The surface this binder covers combines three kinds of terrain: a helix with greasy residues and a positive charge along one face, the edge of a β-strand whose backbone is free to pair, and a neighboring strand with loops close by. It belongs to an Lrp/AsnC family transcriptional regulator from Ruegeria lacuscaerulensis. The structures and binding effects described here are all computed predictions; nothing has been measured in a laboratory.

Target sequence: MSDPDSIDKRILAELRRDGRLAISDLAEIVGLSPTPCARRVRKLEQAGIIRGYHADISPENLGKQICVLISVKLAKHNPDGHAVFQQTVKQSSEVSECLMVTGAADYILKAWFPDIEDLRLFITTTVQNLPEVAETSTMLVVGQTDTGFEMM

Starting binder, a 64-residue minibinder: ESLALRKLKAFLDKFEFEYEQHIDENGYPIIVGVPEKYRETGWRFVFRLEGLSDNAPINIEILR

Here is the predicted structure of the unmutated complex.
């Protein structure tokens, strides 16, 4: 399957709204019998268009009520320094997003903590302790707005 | 008080900070503190508002 057709796009939209839909229900919504619907879903998964199914979990409701954005500037802009930093972030369960950016910083991290001491430890021991990190700047997140972002 | 400062104070109260409010050379609020339960760690947090507007950024600095 090279590109999603109109039926595939409807499948994606319905699964994005409710990833727990049974194949029989999904098939009915999109106008297919179950077997061809299941085949289309499998092809979307194998193509990497559907990368997986995950619960949308609230960090706040699990007690991680401190959210910050951390700007990180690396000391040197070489491939080794970036690789070490990225590996550290990949191993850090506190970080929900890591964006490489242009401008004064090299990375923006979004991170969650249950306690301010956990934030302090993360900044001082995990991030600032890396020789590859020149500077950090931390901004407190005080609110979030759900969006209507549409991929399709 | 701006909305940003009120939200910061609500955050500080929720996490039981002992804090003092100051004003920097630009007239912007600075709050220095630490949660009571971490008083003995030797670390302090500096919350710096980058303006007087209701949506002023709140930056966190960590000092020994």
């Amino acid at each position: 399957m090279s590109d999603p057709d109109s039926i595939d796009k409807r499948i994606l939209a319905e699964l994005r709204r409710d990833g727990r839909l049974a194949i029989s229900d999904l098939a009915e919504i999109v106008g297919l019998s179950p077997t061809p619907c299941a085949r289309r879903v499998r092809k979307l998964e194998q193509a990497g268009i559907i990368r997986g199914y995950h619960a949308d979990i609230s960090p706040e409701n699990l007690g991680k009520q401190i959210c910050v954005l951390i700007s990180v500037k690396l000391a040197k802009h070489n491939p080794d320094g970036h690789a070490v930093f990225q590996q550290t972030v990949k191993q850090s369960s506190e970080v929900s997003e890591c964006l490489m950016v242009t401008g004064a910083a090299d990375y923006i991290l979004k991170a969650w903590f249950p306690d301010i001491e956990d934030l302090r430890l993360f900044i001082t021991t995990t991030v600032q302790n890396l020789p590859e990190v020149a500077e950090t700047s931390t901004m407190l997140v005080v609110g979030q707005t759900d969006t209507g972002f549409e991929m399709m | 008080e701006s909305l940003a400062l009120r939200k910061l104070k609500a955050f500080l109260d929720k996490f039981e900070f002992e804090y003092e409010q100051h004003i920097d050379e630009n007239g912007y609020p600075i709050i220095v503190g630490v949660p009571e339960k971490y008083r003995e760690t030797g670390w302090r947090f500096v919350f710096r508002l980058e303006g007087l507007s209701d949506n002023a950024p709140i930056n966190i600095e960590i000092l020994r």

In the starting model, the binder's strand residues Ile58 and Ile60 pair through their backbones with the target's Leu140 and Thr138. Binder residues Phe11 and Phe15 cover the target's Ile66, while Phe17, Pro35 and Phe45 gather around its Ile116. Binder Trp43 and Ile62 lie against the helix near Arg120, and Lys37 and Tyr38 meet Asp115.

Position 59, beside Met139

Problem: Binder Asn59 sits on the pairing strand but only grazes the target's Ser137, Thr138 and Met139. What does a large aromatic do here, in Asn59Tyr?

Solution: The modelled interface improves, and Tyr59 joins the parent. The new side chain packs against the target's Met139, and binder Phe15 also picks up contact with Gln65. Probably the larger, partly greasy ring suits methionine better than a short polar amide.

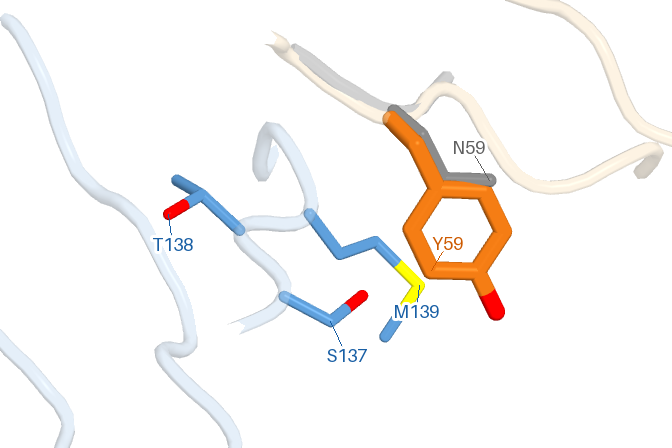
Asn59Tyr in close-up, with the old side chain in gray, the new one in orange and the target's Ser137, Thr138 and Met139 in blue. Only one of the repeated predictions is pictured each time, with dashes for its possible hydrogen bonds; the discussion ignores those that don't recur across predictions.

Four changes across the sheet and loop

Problem: In the parent, binder Tyr38 hydrogen-bonds to Asp115 and packs on Asp115, Ile116 and Glu117; Phe45 covers Ile116 and Arg120; Tyr59 covers Met139; Ile62 touches Arg120, Ile123 and Thr124. Can Tyr38Gln + Phe45Tyr + Tyr59Ala + Ile62Phe better that?

Solution: The modelled interface deteriorates, so the parent stays. Gln38 and Ala59 keep only faint contact, although Tyr45 gains a hydrogen bond to Arg120 and Phe62 reaches Leu119. The smaller contact at 38 and 59 may outweigh those gains, but the changes are not separated.

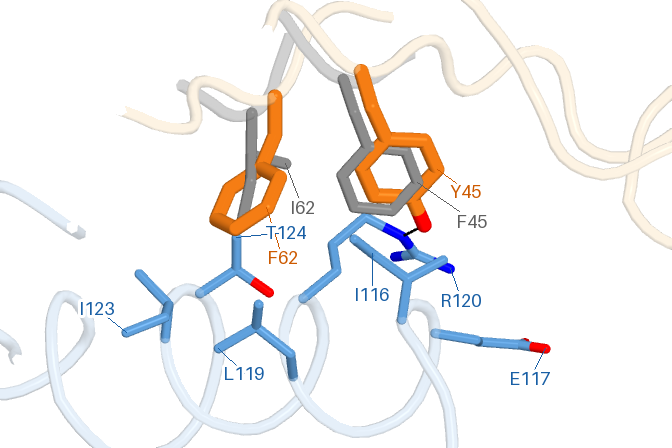
Ile62Phe and Phe45Tyr, shown with the target's Ile116, Glu117, Leu119, Arg120, Ile123 and Thr124.

Position 58, trimmed

Problem: Binder Ile58 does two jobs on the target's Leu140: its backbone hydrogen-bonds there and its side chain packs there. Is the backbone bond enough by itself, in Ile58Ala?

Solution: It seems not, as the modelled interface deteriorates and the parent keeps Ile58. Ala58 still makes the backbone bond, but the packing on Leu140 is gone. Alanine is likely too small to replace isoleucine's greasy surface.

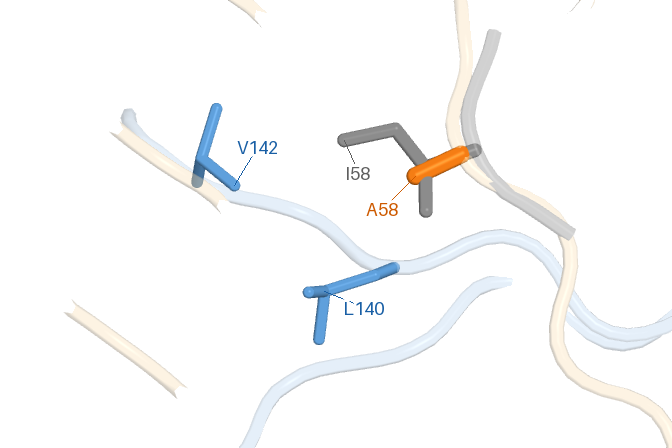
Ile58Ala beside the target's Leu140 and Val142.

Four changes from helix to strand

Problem: Binder Phe11 packs on Ile66 and Leu140, Phe17 on Ile116, and Tyr38 on the loop and helix start around Asp115. Ile60 pairs with Thr138 and packs on it and Leu140. What follows from Phe11Leu + Phe17Asn + Tyr38Glu + Ile60Tyr?

Solution: This design's modelled interface deteriorates, and none of the changes carries forward. Leu11 holds its contacts and Tyr60 adds Leu119 while losing Leu140, but Asn17 hardly reaches Ile116. Glu38 forms a salt bridge with Arg120 yet sits near Glu117, where like charges probably repel. No single change can be blamed.

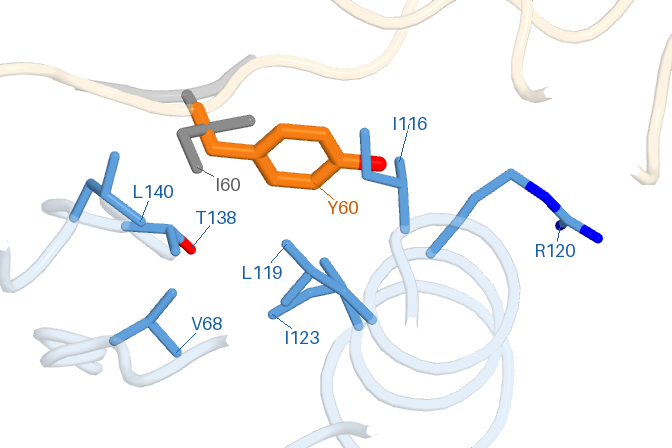
Ile60Tyr among the target's Val68, Ile116, Leu119, Arg120, Ile123, Thr138 and Leu140.

One contact residue and three bystanders

Problem: Binder Glu1, Ile23 and Glu36 have no steady contact with the target, whereas Phe45 packs on Ile116 and Arg120. Does anything shift with Glu1Met + Ile23Thr + Glu36Lys + Phe45Tyr?

Solution: The modelled interface improves, and all four changes enter the parent. Tyr45 keeps the contacts of Phe45, and the other new residues still touch nothing on the target. The contacts therefore don't explain the gain, and it can't be assigned to any one change.

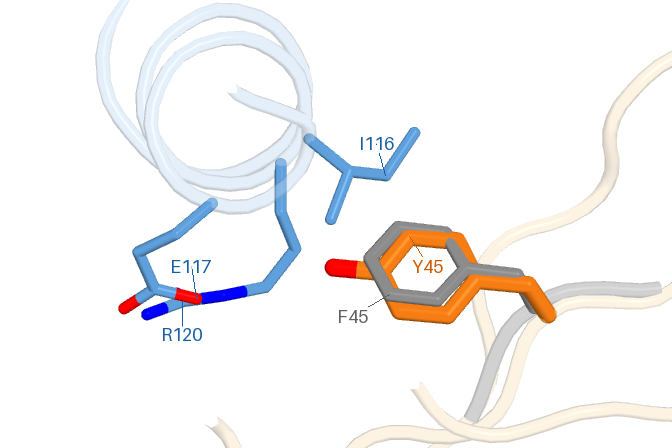
Phe45Tyr near the target's Ile116, Glu117 and Arg120.

Position 22, away from the target

Problem: Binder His22 lies on the first strand without steady contact to the target. Does a greasier ring matter there, in His22Phe?

Solution: The modelled interface holds about level, so the parent keeps His22. Phe22 makes no target contact either, which fits the flat result, though binder Tyr38 loses its packing on Ile116.

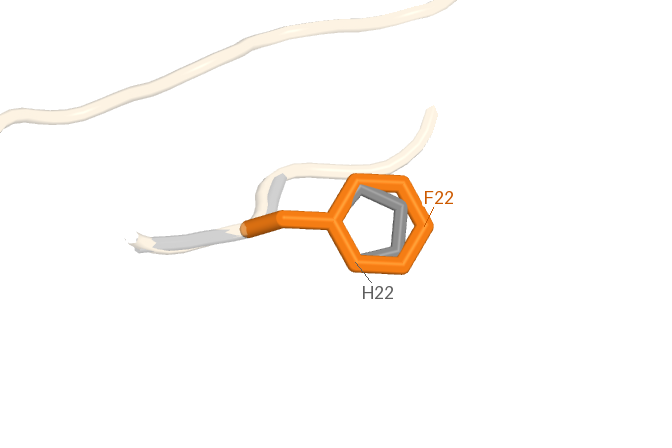
His22Phe, with no target residue close enough to be drawn.

Position 43, facing Arg120

Problem: Binder Trp43 spreads over the target's Arg120 and Thr124. Could an acid that pairs with the arginine's charge serve instead, in Trp43Asp?

Solution: The modelled interface deteriorates, and Trp43 remains in the parent. Asp43 does form a salt bridge with Arg120 and still packs on it, but it loses Thr124, which binder Arg64 now touches. The likeliest reason is size: a small acid can't cover what a broad aromatic covers.

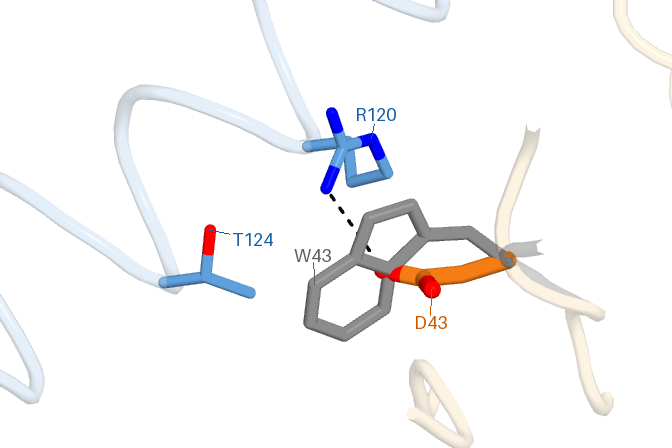
Trp43Asp beside the target's Arg120 and Thr124.

Position 62, a charge by the helix

Problem: Binder Ile62 packs on the target's Arg120 and Ile123. What happens when a long, positively charged side chain takes its place, in Ile62Lys?

Solution: The modelled interface deteriorates sharply, and the parent keeps Ile62. Lys62 packs on Thr124 and gives up both earlier partners. Nearby, Tyr45 gains a hydrogen bond to Glu117, but Trp43 loses Thr124. A positive charge is probably unwelcome so near Arg120 and greasy Ile123.

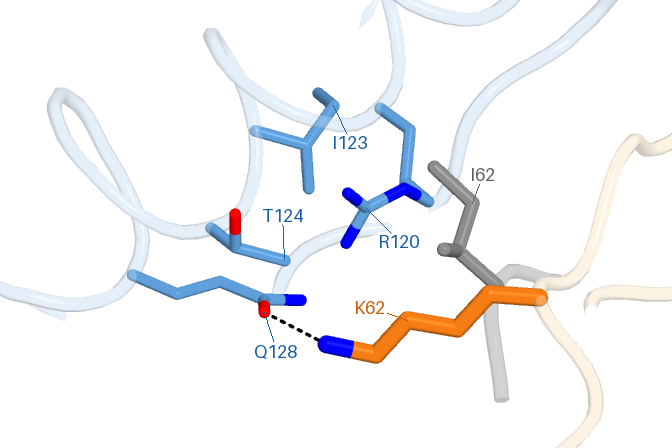
Ile62Lys with the target's Arg120, Ile123, Thr124 and Gln128.

Positions 11 and 58 together

Problem: Binder Phe11 packs on Ile66 and Leu140, and Ile58 packs on Leu140 while pairing with its backbone. Can this patch take Phe11Gln + Ile58Val?

Solution: The modelled interface deteriorates, so neither change is kept. Val58 retains both the packing and the backbone bond, while Gln11 only brushes Gln65. Swapping a greasy ring for a polar amide looks like the likelier cost, though the pair was not split.

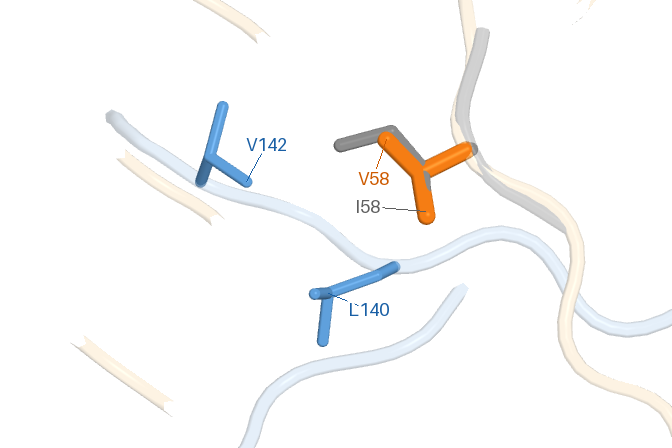
Ile58Val near the target's Leu140 and Val142.

Position 59, revisited

Problem: Binder Tyr59, gained earlier, packs on the target's Met139. Is the aromatic ring essential, or will another long side chain do, as in Tyr59Arg?

Solution: The modelled interface is essentially unchanged, and Tyr59 stays in the parent. Arg59 also packs on Met139. Its long carbon chain can probably cover the methionine much as the ring does.

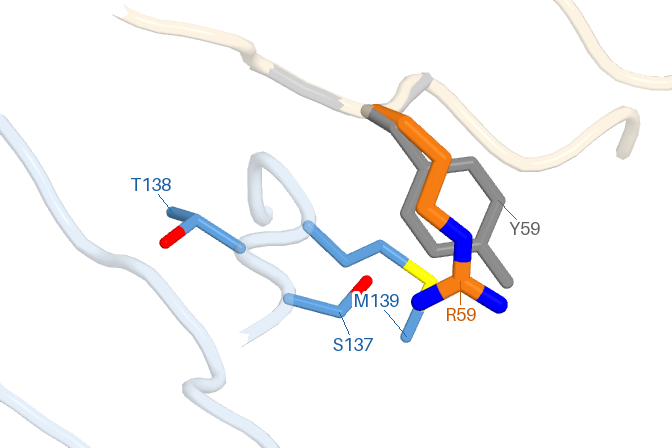
Tyr59Arg beside the target's Ser137, Thr138 and Met139.

Position 7, at the edge

Problem: Binder Lys7, on the first helix, packs on the target's Val142. Does an aromatic do more there, in Lys7Tyr?

Solution: The modelled interface stays about where it was, and the parent keeps Lys7. Tyr7 packs on Val142 as well, so one contact simply replaces a similar one.

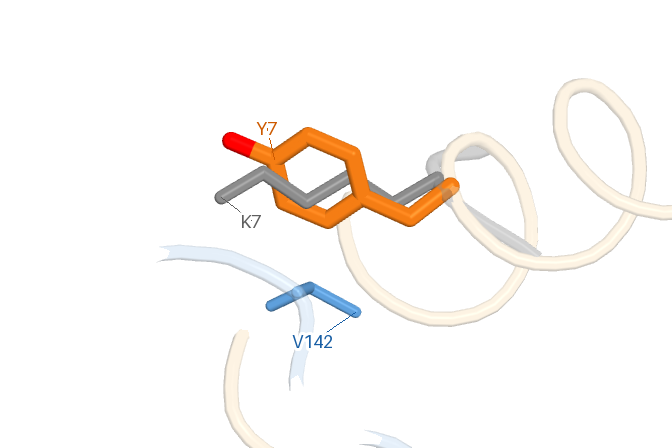
Lys7Tyr against the target's Val142.

Four changes around the rim

Problem: Binder Lys7 packs on Val142, Phe15 on Gln65 and Ile66, and Trp43 on Arg120 and Thr124. Tyr38 bonds to Asp115 and packs around it. How does the interface fare with Lys7Asn + Phe15Ile + Tyr38Phe + Trp43Asn?

Solution: It deteriorates in the model, and the parent is unchanged. Asn7 still packs on Val142, but Ile15 loses Ile66, Asn43 loses Thr124 and Phe38 has no steady contact. Lost aromatic surface at 15 and 43 may contribute, but the individual shares are unknown.

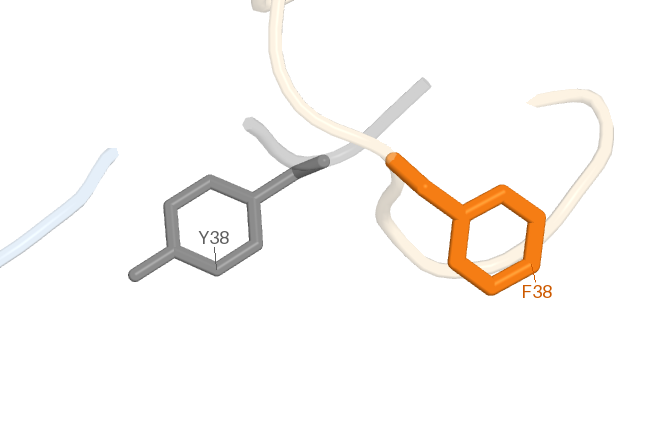
Tyr38Phe, with the old binder laid onto the new pose and no target residue close enough to be drawn.

Four changes through the core

Problem: Binder Phe15 packs on Gln65 and Ile66, Tyr38 engages Asp115 and its neighbors, Tyr45 covers Ile116 and Arg120, and Ile58 holds Leu140. Does the interface survive Phe15Ile + Tyr38Met + Tyr45Glu + Ile58Val?

Solution: The modelled interface deteriorates severely, and the parent stands. The prediction no longer settles on a trustworthy placement for the binder, so the new contacts can't be read and the cause remains open.

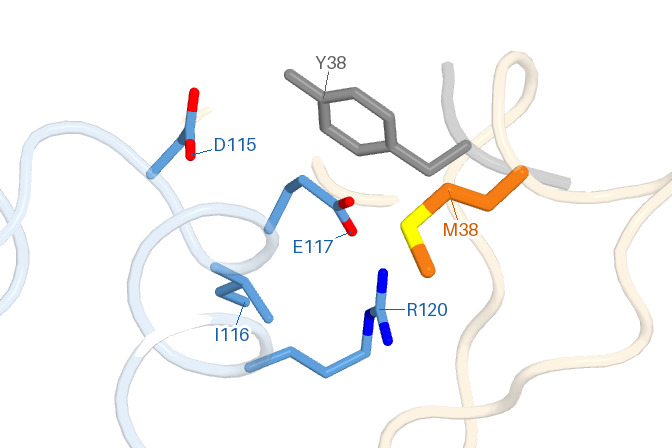
Tyr38Met with the target's Asp115, Ile116, Glu117 and Arg120.

Position 58, made polar

Problem: Binder Ile58 packs on Leu140 and pairs with its backbone. Would a longer but polar side chain keep both, in Ile58Gln?

Solution: The modelled interface deteriorates, and Ile58 stays. Gln58 keeps the backbone bond and loses the packing. Length without greasiness seems a poor match for leucine.

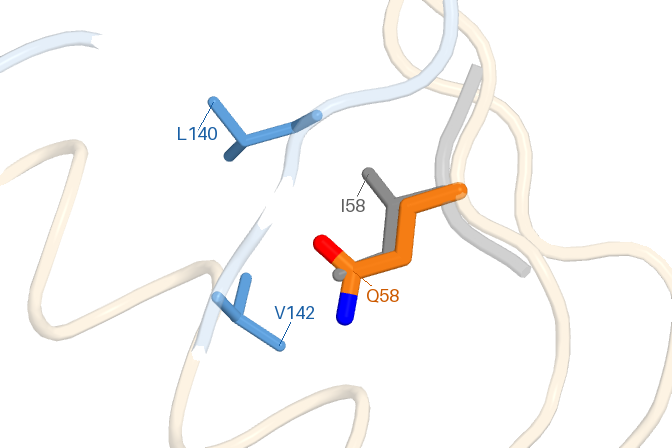
Ile58Gln beside the target's Leu140 and Val142.

Two changes off the interface

Problem: Binder Val34 and Arg44 sit on strands without steady target contact. Can conservative swaps there register at all, in Val34Ile + Arg44Lys?

Solution: They do: the modelled interface improves, and both changes join the parent. Neither Ile34 nor Lys44 touches the target, so the contacts leave the gain unexplained.

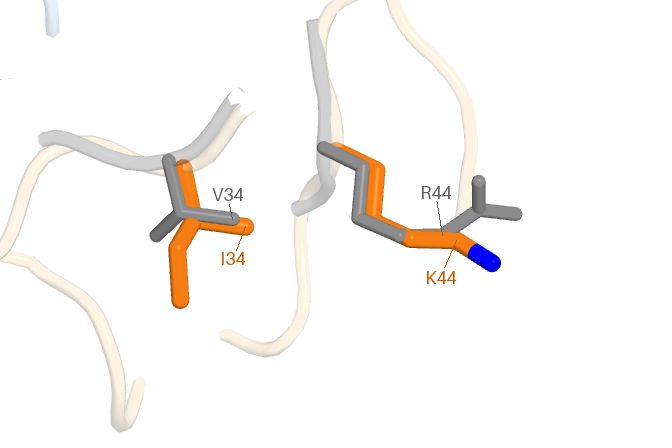
Val34Ile and Arg44Lys, with no target residue close enough to be drawn.

Four changes along helix and strand

Problem: Binder Phe11 now packs on Ile66, Ile116 and Leu140, Phe15 on Ile66, Ile58 on Leu140, and Ile62 on Arg120 and Ile123. What becomes of them in Phe11Arg + Phe15Trp + Ile58Val + Ile62Thr?

Solution: The modelled interface deteriorates badly, and the parent is retained. Arg11 moves to Val142, packing there and hydrogen-bonding to its backbone. Trp15 adds Leu140 and Val58 holds on, but Thr62 loses Ile123. Less greasy cover from 11 and 62 is a plausible cause, not an isolated one.

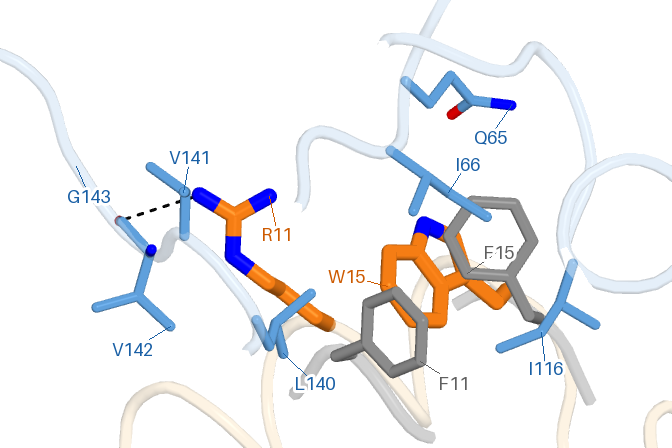
Phe11Arg and Phe15Trp near the target's Gln65, Ile66, Ile116, Leu140, Val141, Val142 and Gly143.

Two charges, positions 15 and 62

Problem: Binder Phe15 packs on Ile66, and Ile62 on Arg120 and Ile123. Can opposite charges replace this greasy pair, in Phe15Lys + Ile62Glu?

Solution: The modelled interface deteriorates heavily, and neither change is kept. The binder's placement becomes unreliable, so no new contacts can be trusted. Charges facing the greasy Ile66 and Ile123 are a likely problem, but the two changes are not told apart.

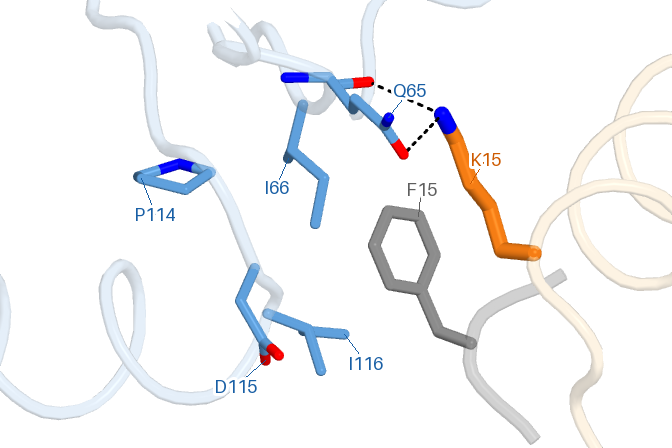
Phe15Lys with the target's Gln65, Ile66, Pro114, Asp115 and Ile116.

The best design overall is the last parent, which carries Glu1Met + Ile23Thr + Val34Ile + Glu36Lys + Arg44Lys + Phe45Tyr + Asn59Tyr. Its predicted interface is confident and far better than the starting one.

Final binder: MSLALRKLKAFLDKFEFEYEQHTDENGYPIIVGIPKKYRETGWKYVFRLEGLSDNAPIYIEILR

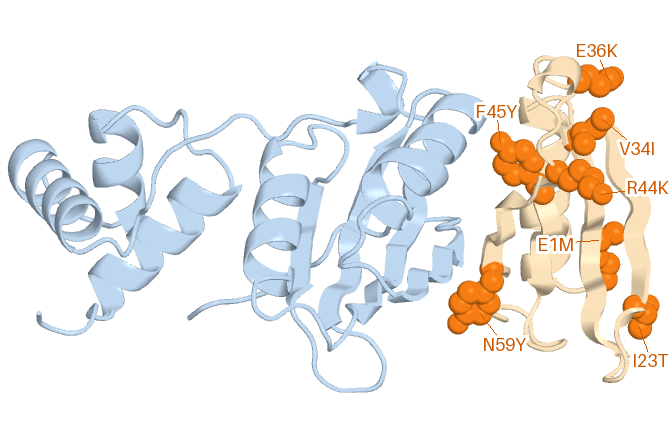
The whole final complex, with the target in pale blue, the binder in pale orange and the side chains that differ from the start as orange spheres.

What this target wants from a binder

The clearest predicted lesson is at position 58. Backbone pairing with Leu140 is not enough; the side chain should also be greasy and large enough to pack, since alanine and glutamine each fail alone. Valine keeps the contacts but was only tried in losing mixtures.

Against the helix, the predictions favor isoleucine at 62 and tryptophan at 43. Lysine at 62 is strongly disfavored by itself, and aspartate at 43 loses despite its salt bridge with Arg120. At 59, a long side chain that covers Met139 is favored, whether tyrosine or arginine.

The evidence is softer at 11, 15 and 38, where every replacement came in a losing group. Keeping Phe11 and Phe15 over the greasy patch, and Tyr38 at Asp115, is the cautious choice. Tyrosine at 45 appears in both a winning and a losing group, so it is tolerated rather than proven helpful. Position 7 accepts lysine or tyrosine equally.

What to avoid is trading greasy cover for polarity or charge, even when a new salt bridge appears. Some predicted gains also came with changes that touch nothing on the target, and the contacts can't say why.